The binder covered a mixed surface of helix, strand and loop on its target, a DUF3024 domain-containing protein from Paenibacillus, where exposed hydrophobic side chains lay among charged ones. All structures and outcomes described here were computed, and none was verified by measurement.

Target sequence: MDPFTRRRVGQILDGYIQLKVPRQVRDSVRLTYKTEGNRLTLTEHRPSADRRGWSGTDIVQFRLDGKRWTVFTSTGPDEWSLVESIRPAEDFEQQLEQVELDHEGLFWNPDLSSEQV

Starting minibinder, 66 residues: QSPSNFRFNPRLALRSRYWRLLVRRKGMSLDEFRAVVRENFGPVLSDEEIERYYYAYKAAAAAAAQ

Predicted structure:
Amino acid sequence: MDPFTRRRVGQILDGYIQLKVPRQVRDSVRLTYKTEGNRLTLTEHRPSADRRGWSGTDIVQFRLDGKRWTVFTSTGPDEWSLVESIRPAEDFEQQLEQVELDHEGLFWNPDLSSEQV
Amino acid sequence: QSPSNFRFNPRLALRSRYWRLLVRRKGMSLDEFRAVVRENFGPVLSDEEIERYYYAYKAAAAAAAQ
């Protein structure tokens, strides 16, 4: 991924994360992203069971293929499946909006019953 | 303030599990919740909308806790 694209996507994600996770809960949950080549992975972190650190769960991976962003959902450790309902597109904000909308319940499963009340 | 080119909908954000957690976490008052919403989204949401989100999340938090 070229430096300009990485910077632009980083700015978009920084703003998204800032609004999605209010600072008042960030001692209990955080969202981070990481780029590796043409892949960008958004990960949710929660305190580990032993409270010695943070445990991460991958939420979504964006892959830049030529000029288009494709969206993948996690199906297990280091396993990803294409989200066919989100068509590839050049506009990263468009893809992030589709992930936020989450019409199929793949990313932000509203039933997080494992969360503390 | 949000980035200039991002079209993040404040109402979708407030439905998220993270904003629901805010209300659940420490018995946040309506006044505290309104202040946090105003800090993040400015005047986009009316006081009535903010109150509806608050009481919906407080009721859901009470049910989920017990």

At the outset, the binder's Phe6 and Phe8 lay against the target helices bearing Tyr16, Leu19, Glu93 and Glu100. Its second helix presented Arg17 and Tyr18 to the target's Glu44, and Trp19 and Leu22 to the stretch around target Pro22. Each candidate was made from the parent sequence, meaning the best design so far, and its swaps were carried forward only if it improved on that parent.

The first candidate, with Ser2Phe, Pro3Leu and Phe8Tyr in the N-terminal loop, gained predicted affinity and became the parent sequence. Ser2 and Pro3 had made no lasting contact. In a shifted pose, Phe2 lay against target Tyr16, Glu93, Leu96, Glu97 and Glu100, and Leu3 against target Gly15 and Tyr16, while Tyr8 gave up the packing of Phe8. Burial of the new hydrophobic side chains plausibly helped, although the three swaps were not separated.

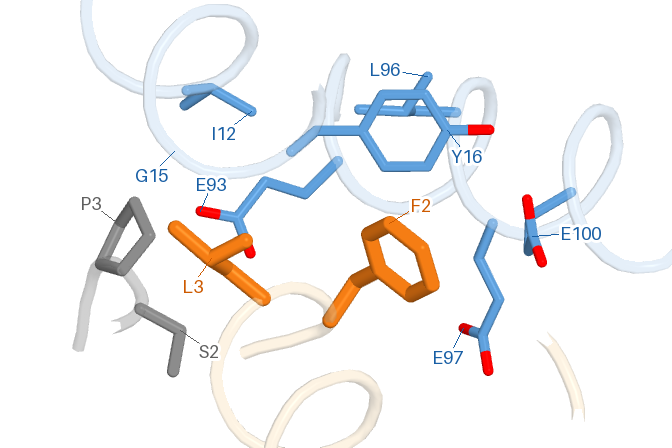
Ser2Phe and Pro3Leu near target Tyr16, Glu93 and Leu96, with old side chains in gray, new ones in orange and target residues in blue. These views use one predicted model apiece and draw its polar contacts as dashes; the text follows the consensus of the predictions, so the two can differ.

For Phe2Tyr in that loop and Leu22Phe in helix 2, the computed result was far weaker binding. Phe22 preserved the leucine's contacts with target Pro22, Gln24 and Val25, but Tyr2 left the phenylalanine's site for target Ile12. The cost of burying a hydroxyl may have displaced it, though the extra bulk of Phe22 could also have mattered.

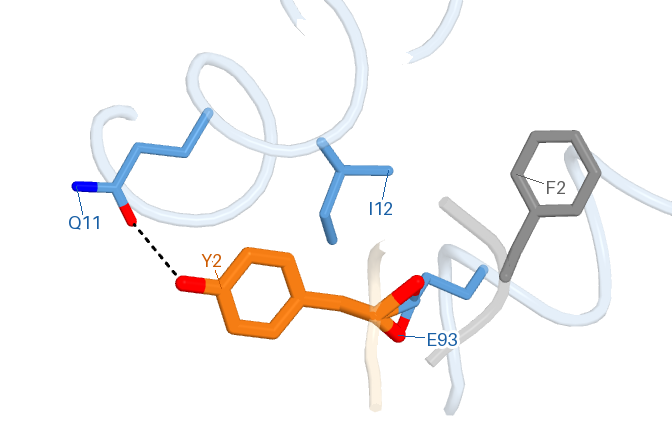
Phe2Tyr with target Gln11, Ile12 and Glu93, the old binder overlaid on the new pose.

In the modelled complex, the Leu12Met candidate bound about as favorably as the parent sequence. In helix 1, the leucine had only grazed target Glu100 and Leu101. The more flexible methionine settled against both, but the closer contact brought no clear benefit.

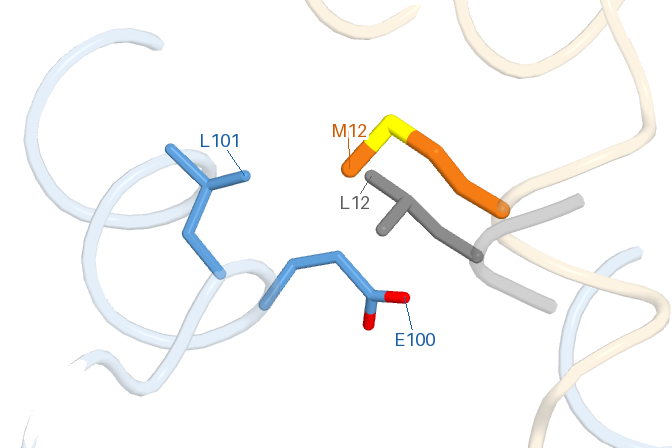
Leu12Met beside target Glu100 and Leu101.

Arg20Met and Leu21Asn in helix 2, with Val36Ser in helix 3, were predicted to make the binder neither tighter nor looser. Position 20 lost a glancing contact with the target's C-terminal tail, and position 21 left target Val25. Ser36 hydrogen-bonded to target Gln24 where valine had packed. These changes were either minor or offset one another.

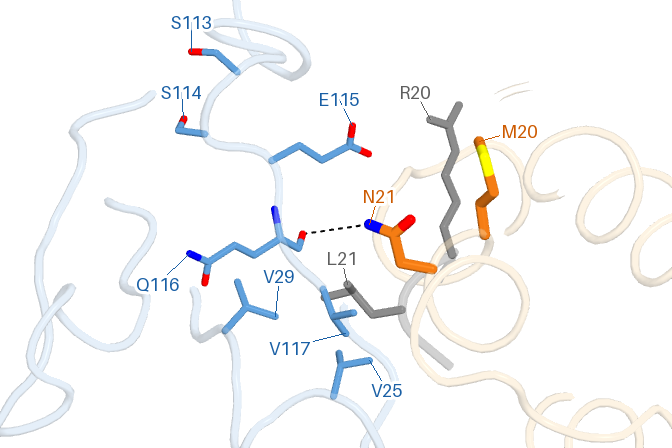
Arg20Met and Leu21Asn with target Val25, Val29 and Ser113 to Val117.

With Arg7Glu in the N-terminal loop and Ala56Ile in helix 4, the complex was predicted to form less readily. Arg7 had rested on target Leu19, which the shorter glutamate scarcely reached, and Ile56 lost the alanine's faint contact with target Val117. The binder's Phe2 also shed part of its packing, suggesting that the loop had become less well seated.

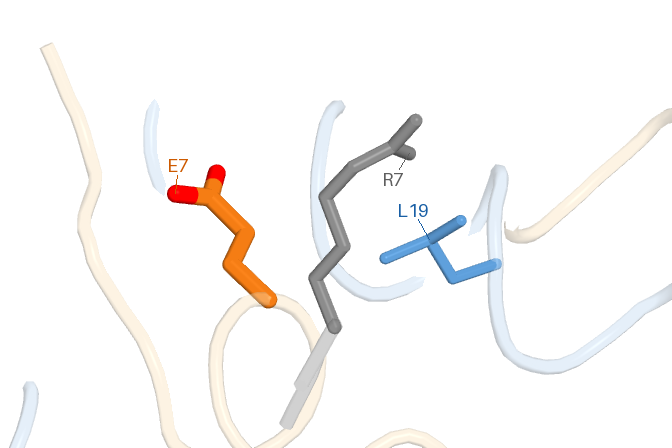
Arg7Glu beside target Leu19.

Introduced into the parent sequence, Leu3Glu and Arg7Ala produced a loss in computed binding. Position 3 let go of target Gly15 and Tyr16, position 7 let go of target Leu19, and the binder's Phe2 again lost packing. Both swaps removed nonpolar surface, which probably loosened the loop.

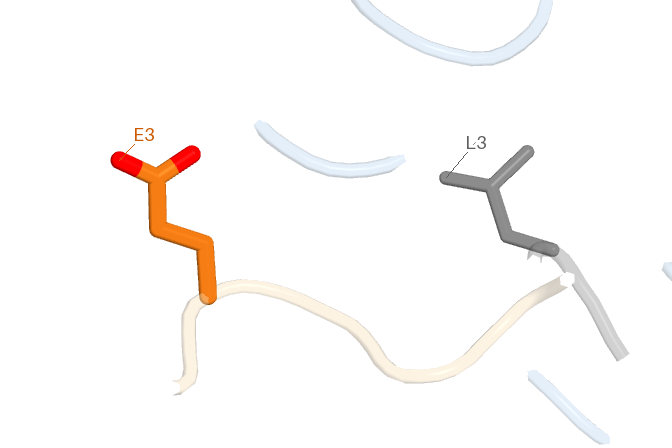
Leu3Glu, the old binder overlaid on the new pose, with no target residue near enough to draw.

The candidate with Leu21Ala in helix 2 and Tyr53Phe in helix 4 gained predicted affinity, and both swaps were kept. Ala21 only brushed target Val25, where leucine had packed, and neither ring at position 53 engaged the target. A backbone hydrogen bond appeared between binder Leu3 and target Glu93, but it had also appeared in neutral candidates, so the contacts did not explain the gain.

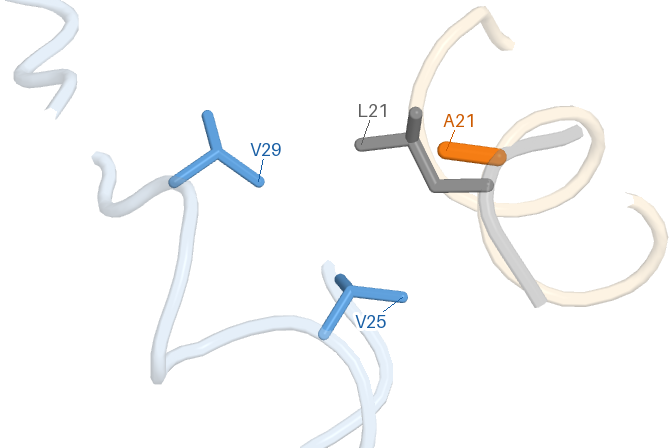
Leu21Ala near target Val25 and Val29.

Tighter binding was computed for Ala60Glu, which joined the parent sequence. The alanine in helix 4 had been clear of the target, whereas the glutamate lay near target Glu115. Like charges should repel, so this contact did not account for the improvement.

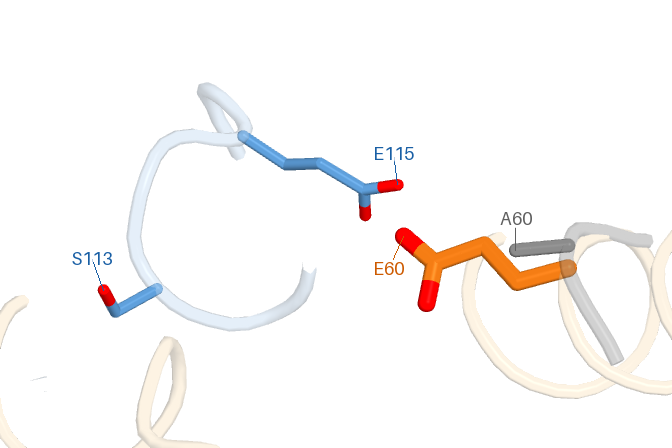
Ala60Glu near target Ser113 and Glu115.

In the model, the candidate with Arg25Gln in helix 2 and Tyr57Met in helix 4 bound about as favorably as its parent. Arg25's salt bridge to target Asp27 and hydrogen bond to the target's Gln24 backbone disappeared, as did Tyr57's slight contact with target Val117. The binder's Lys26 took over the salt bridge, perhaps compensating.

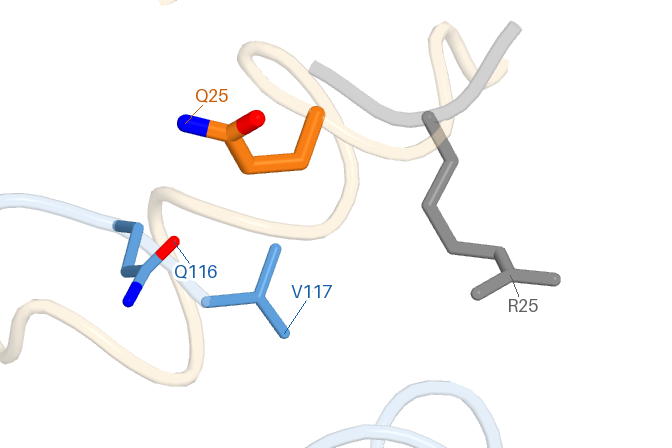
Arg25Gln with target Gln116 and Val117, the old binder overlaid on the new pose.

Arg25Asp alone left the binder, by prediction, neither tighter nor looser. The aspartate made none of the arginine's contacts, and binder Lys26 again paired with target Asp27. Even a charge reversal was tolerated, apparently because a neighbor could supply the positive charge.

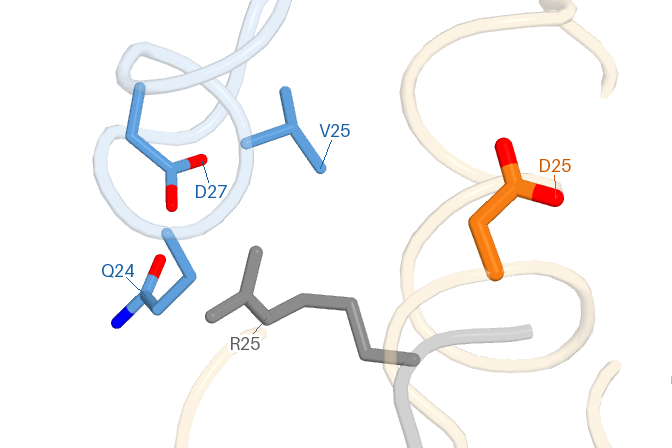
Arg25Asp near target Gln24, Val25 and Asp27.

After Phe2Ser and Arg20Glu, the complex was expected to form less readily. Ser2 lost the ring's packing around target Tyr16 and Leu96, and the pose shifted. Glu20 could not keep the salt bridge that Arg20 made in this parent with target Glu115. Either loss could have been responsible.

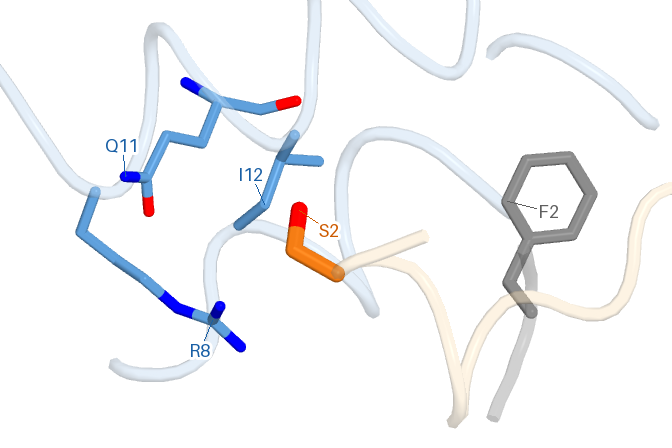
Phe2Ser with target Arg8, Gln11 and Ile12, the old binder overlaid on the new pose.

Placed in the parent sequence, Leu12Tyr and Arg17Ile produced a large loss in predicted binding. Tyr12 traded packing on target Leu101 for a hydrogen bond to target Glu97. Arg17 had formed a salt bridge with target Glu44, lain against target Trp108 and hydrogen-bonded to its backbone, while Ile17 merely skimmed target Asn109 and Pro110. Losing the long, charged side chain was the likelier cause, though it was not tested alone.

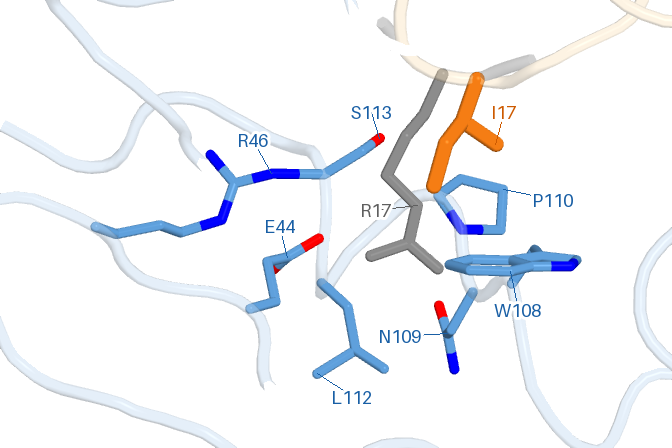
Arg17Ile among target Glu44, Arg46, Trp108, Asn109 and Pro110.

The candidate combining Leu12Met and Val36Ala gained modelled affinity and became the parent sequence. Met12 lightly touched target Glu100 instead of packing on target Leu101. Ala36 stayed against target Gln24, which the binder's Met28 now also reached. Leu12Met had been neutral in an earlier parent, so the smaller residue at 36, or the pairing, may have improved the fit.

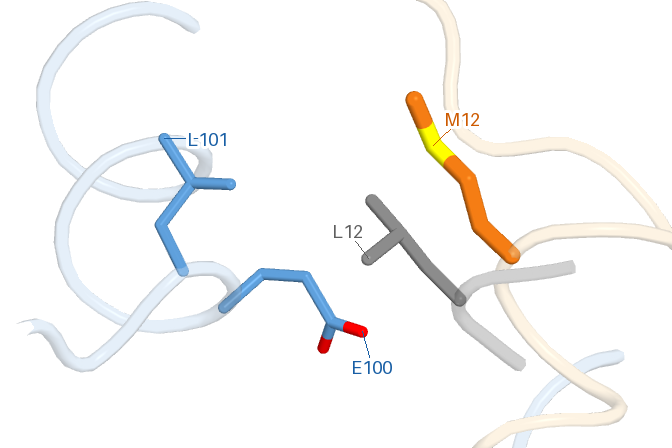
Leu12Met with target Glu100 and Leu101.

Essentially unaltered binding was computed for Asn9Thr with Arg25Tyr. In the loop, Thr9 grazed target Leu19 just as asparagine had. Arg25 had no steady partner in this parent, and although Tyr25 reached target Gln116, that contact near the chain's end seemed to be worth little.

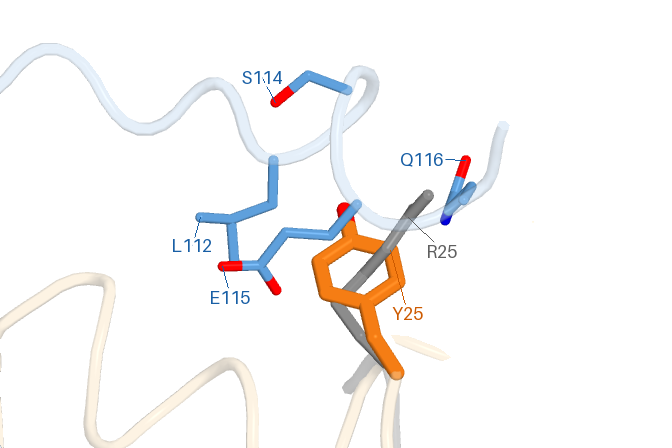
Arg25Tyr near target Ser114, Glu115 and Gln116.

In the modelled complex, the candidate with Ser16Tyr, Arg25Gln and Glu39Arg bound far less favorably than its parent. Just before helix 2, Tyr16 added contacts with target Glu100 and Trp108 but lost the serine's hydrogen bond to the target's Lys20 backbone, and binder Arg17 came away from target Trp108. In helix 3, Arg39 gave up a hydrogen bond to target Gln24 and brought positive charge near target Arg23. Gln25, here bonded to the target's Glu115 backbone, had been tolerated before, so crowding at 16 or repulsion at 39 seemed more probable causes.

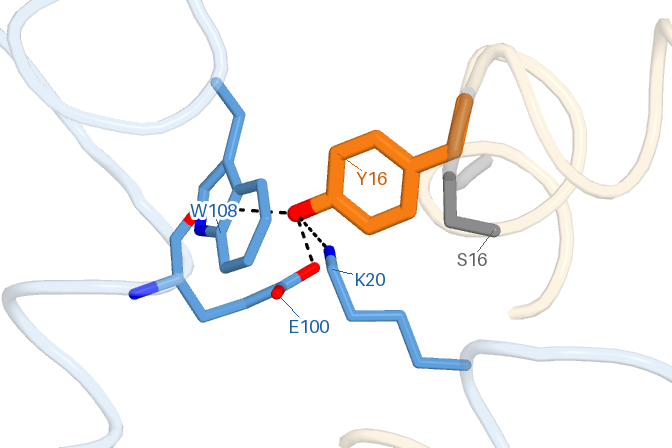
Ser16Tyr among target Lys20, Glu100 and Trp108.

Tyr8His, Tyr18Val and Phe41Tyr were predicted to make a much looser binder. No reliable pose emerged, leaving only the old contacts to interpret. In this parent, Tyr8 occupied the site first held by Phe8, and Phe41 in helix 3 rested on target Leu19. Tyr18 nestled among target Lys20, Val21, Val29 and Leu31 and hydrogen-bonded to target Glu44. Valine could hardly fill that role, but the other swaps may have contributed.

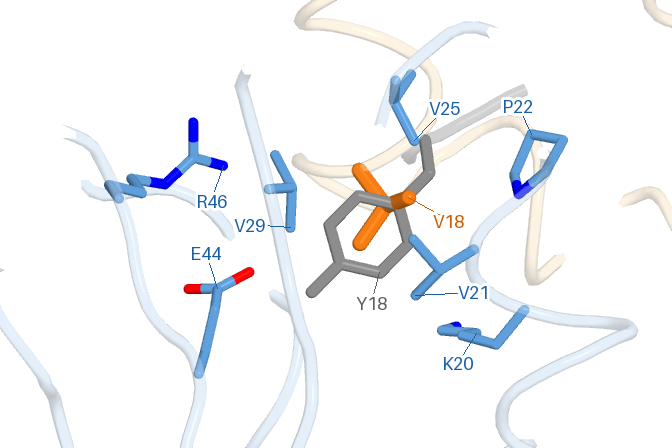
Tyr18Val with target Lys20, Val21, Val29 and Glu44.

With Tyr18Phe alone, the complex was predicted to form far less readily. The ring kept its packing partners and added target Trp108, but the hydrogen bond to target Glu44 vanished. Since only a hydroxyl had been removed, this bond appeared critical, probably because covering a carboxylate is costly unless the binder replaces its hydrogen bonds to water.

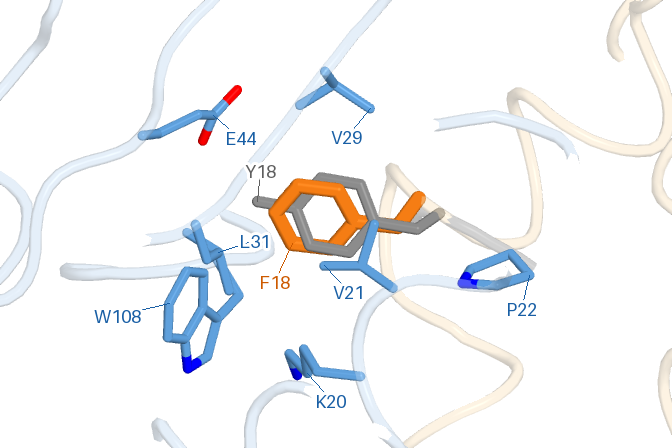
Tyr18Phe among target Val21, Val29, Leu31, Glu44 and Trp108.

Introduced together, Arg25Asn, Lys26Met and Phe41Trp produced a loss in computed binding. Position 25 remained free of the target. In helix 2, Met26 packed against target Gln24 and Val25 but lacked the lysine's hydrogen bond to the Gln24 backbone, while Trp41 stayed on target Leu19. The missing bond or the bulkier ring could have explained the loss.

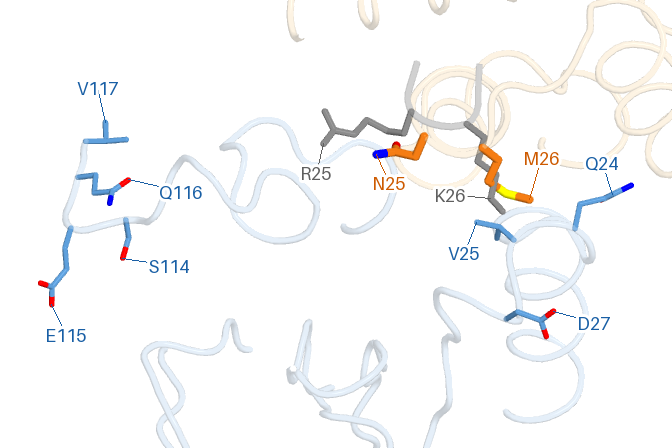
Lys26Met and Arg25Asn near target Gln24, Val25 and Asp27.

The candidate with Tyr18Thr, Leu22Lys and Arg24Lys, all in helix 2, lost much of its predicted affinity and could not be placed on the target with confidence. Threonine was presumably too short to reach target Glu44, and Lys22 put a charge where leucine had covered target Pro22, Gln24 and Val25. Arg24 had no steady contact to lose, although the separate effects remained unresolved.

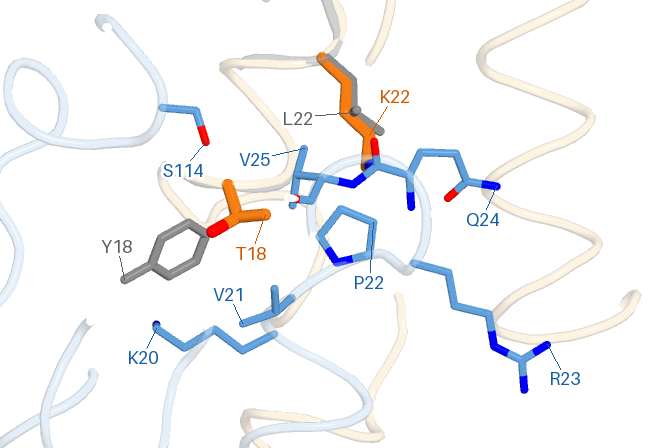
Tyr18Thr and Leu22Lys overlaid on the earlier pose, with target Lys20 to Val25.

The best design was therefore the one formed by adding Leu12Met and Val36Ala to the earlier Ser2Phe, Pro3Leu, Phe8Tyr, Leu21Ala, Tyr53Phe and Ala60Glu. It was predicted to bind far better than the starting design, with a confidently modelled interface.

Its sequence was: QFLSNFRYNPRMALRSRYWRALVRRKGMSLDEFRAAVRENFGPVLSDEEIERFYYAYKAEAAAAAQ

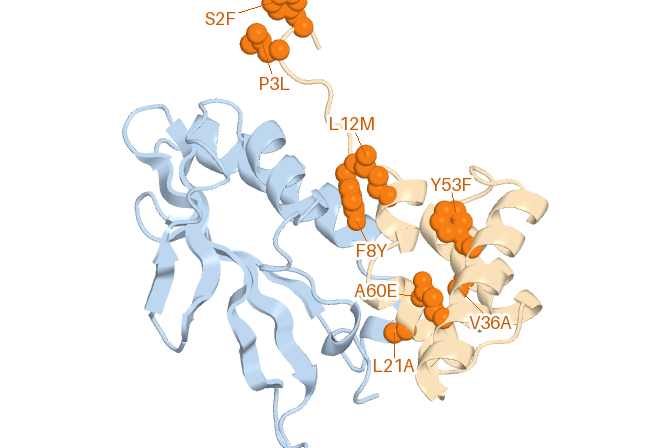
The whole final complex, with the target in pale blue, the binder in pale orange and side chains that differ from the start as orange spheres.

The predictions favored, above all, a binder that satisfied the target's Glu44: a tyrosine at 18, offering both a ring and a hydroxyl, and probably an arginine at 17, which also lay on target Trp108. Around this center, binder Trp19 and Leu22 covered target Pro22, while the aromatic Phe6, Tyr8 and Phe41 covered the helical surface around target Leu19 and Glu100. Binder Ser16 hydrogen-bonded to the target's Lys20 backbone, and binder Lys26, Glu39 and Asn40 to target Gln24. Hydrophobic residues at binder positions 2 and 3 and alanines at 21 and 36 accompanied gains, though only in combinations, and 2 and 3 were not among the final steady contacts.

The predictions argued most clearly against removing the hydroxyl of binder Tyr18. Less directly, they discouraged stripping nonpolar surface from the binder's N-terminal loop, shortening its Arg17, enlarging its Ser16 or placing positive charge at 39, near target Arg23. Binder position 25 accepted very different side chains, and added contacts alone were a poor guide to predicted affinity.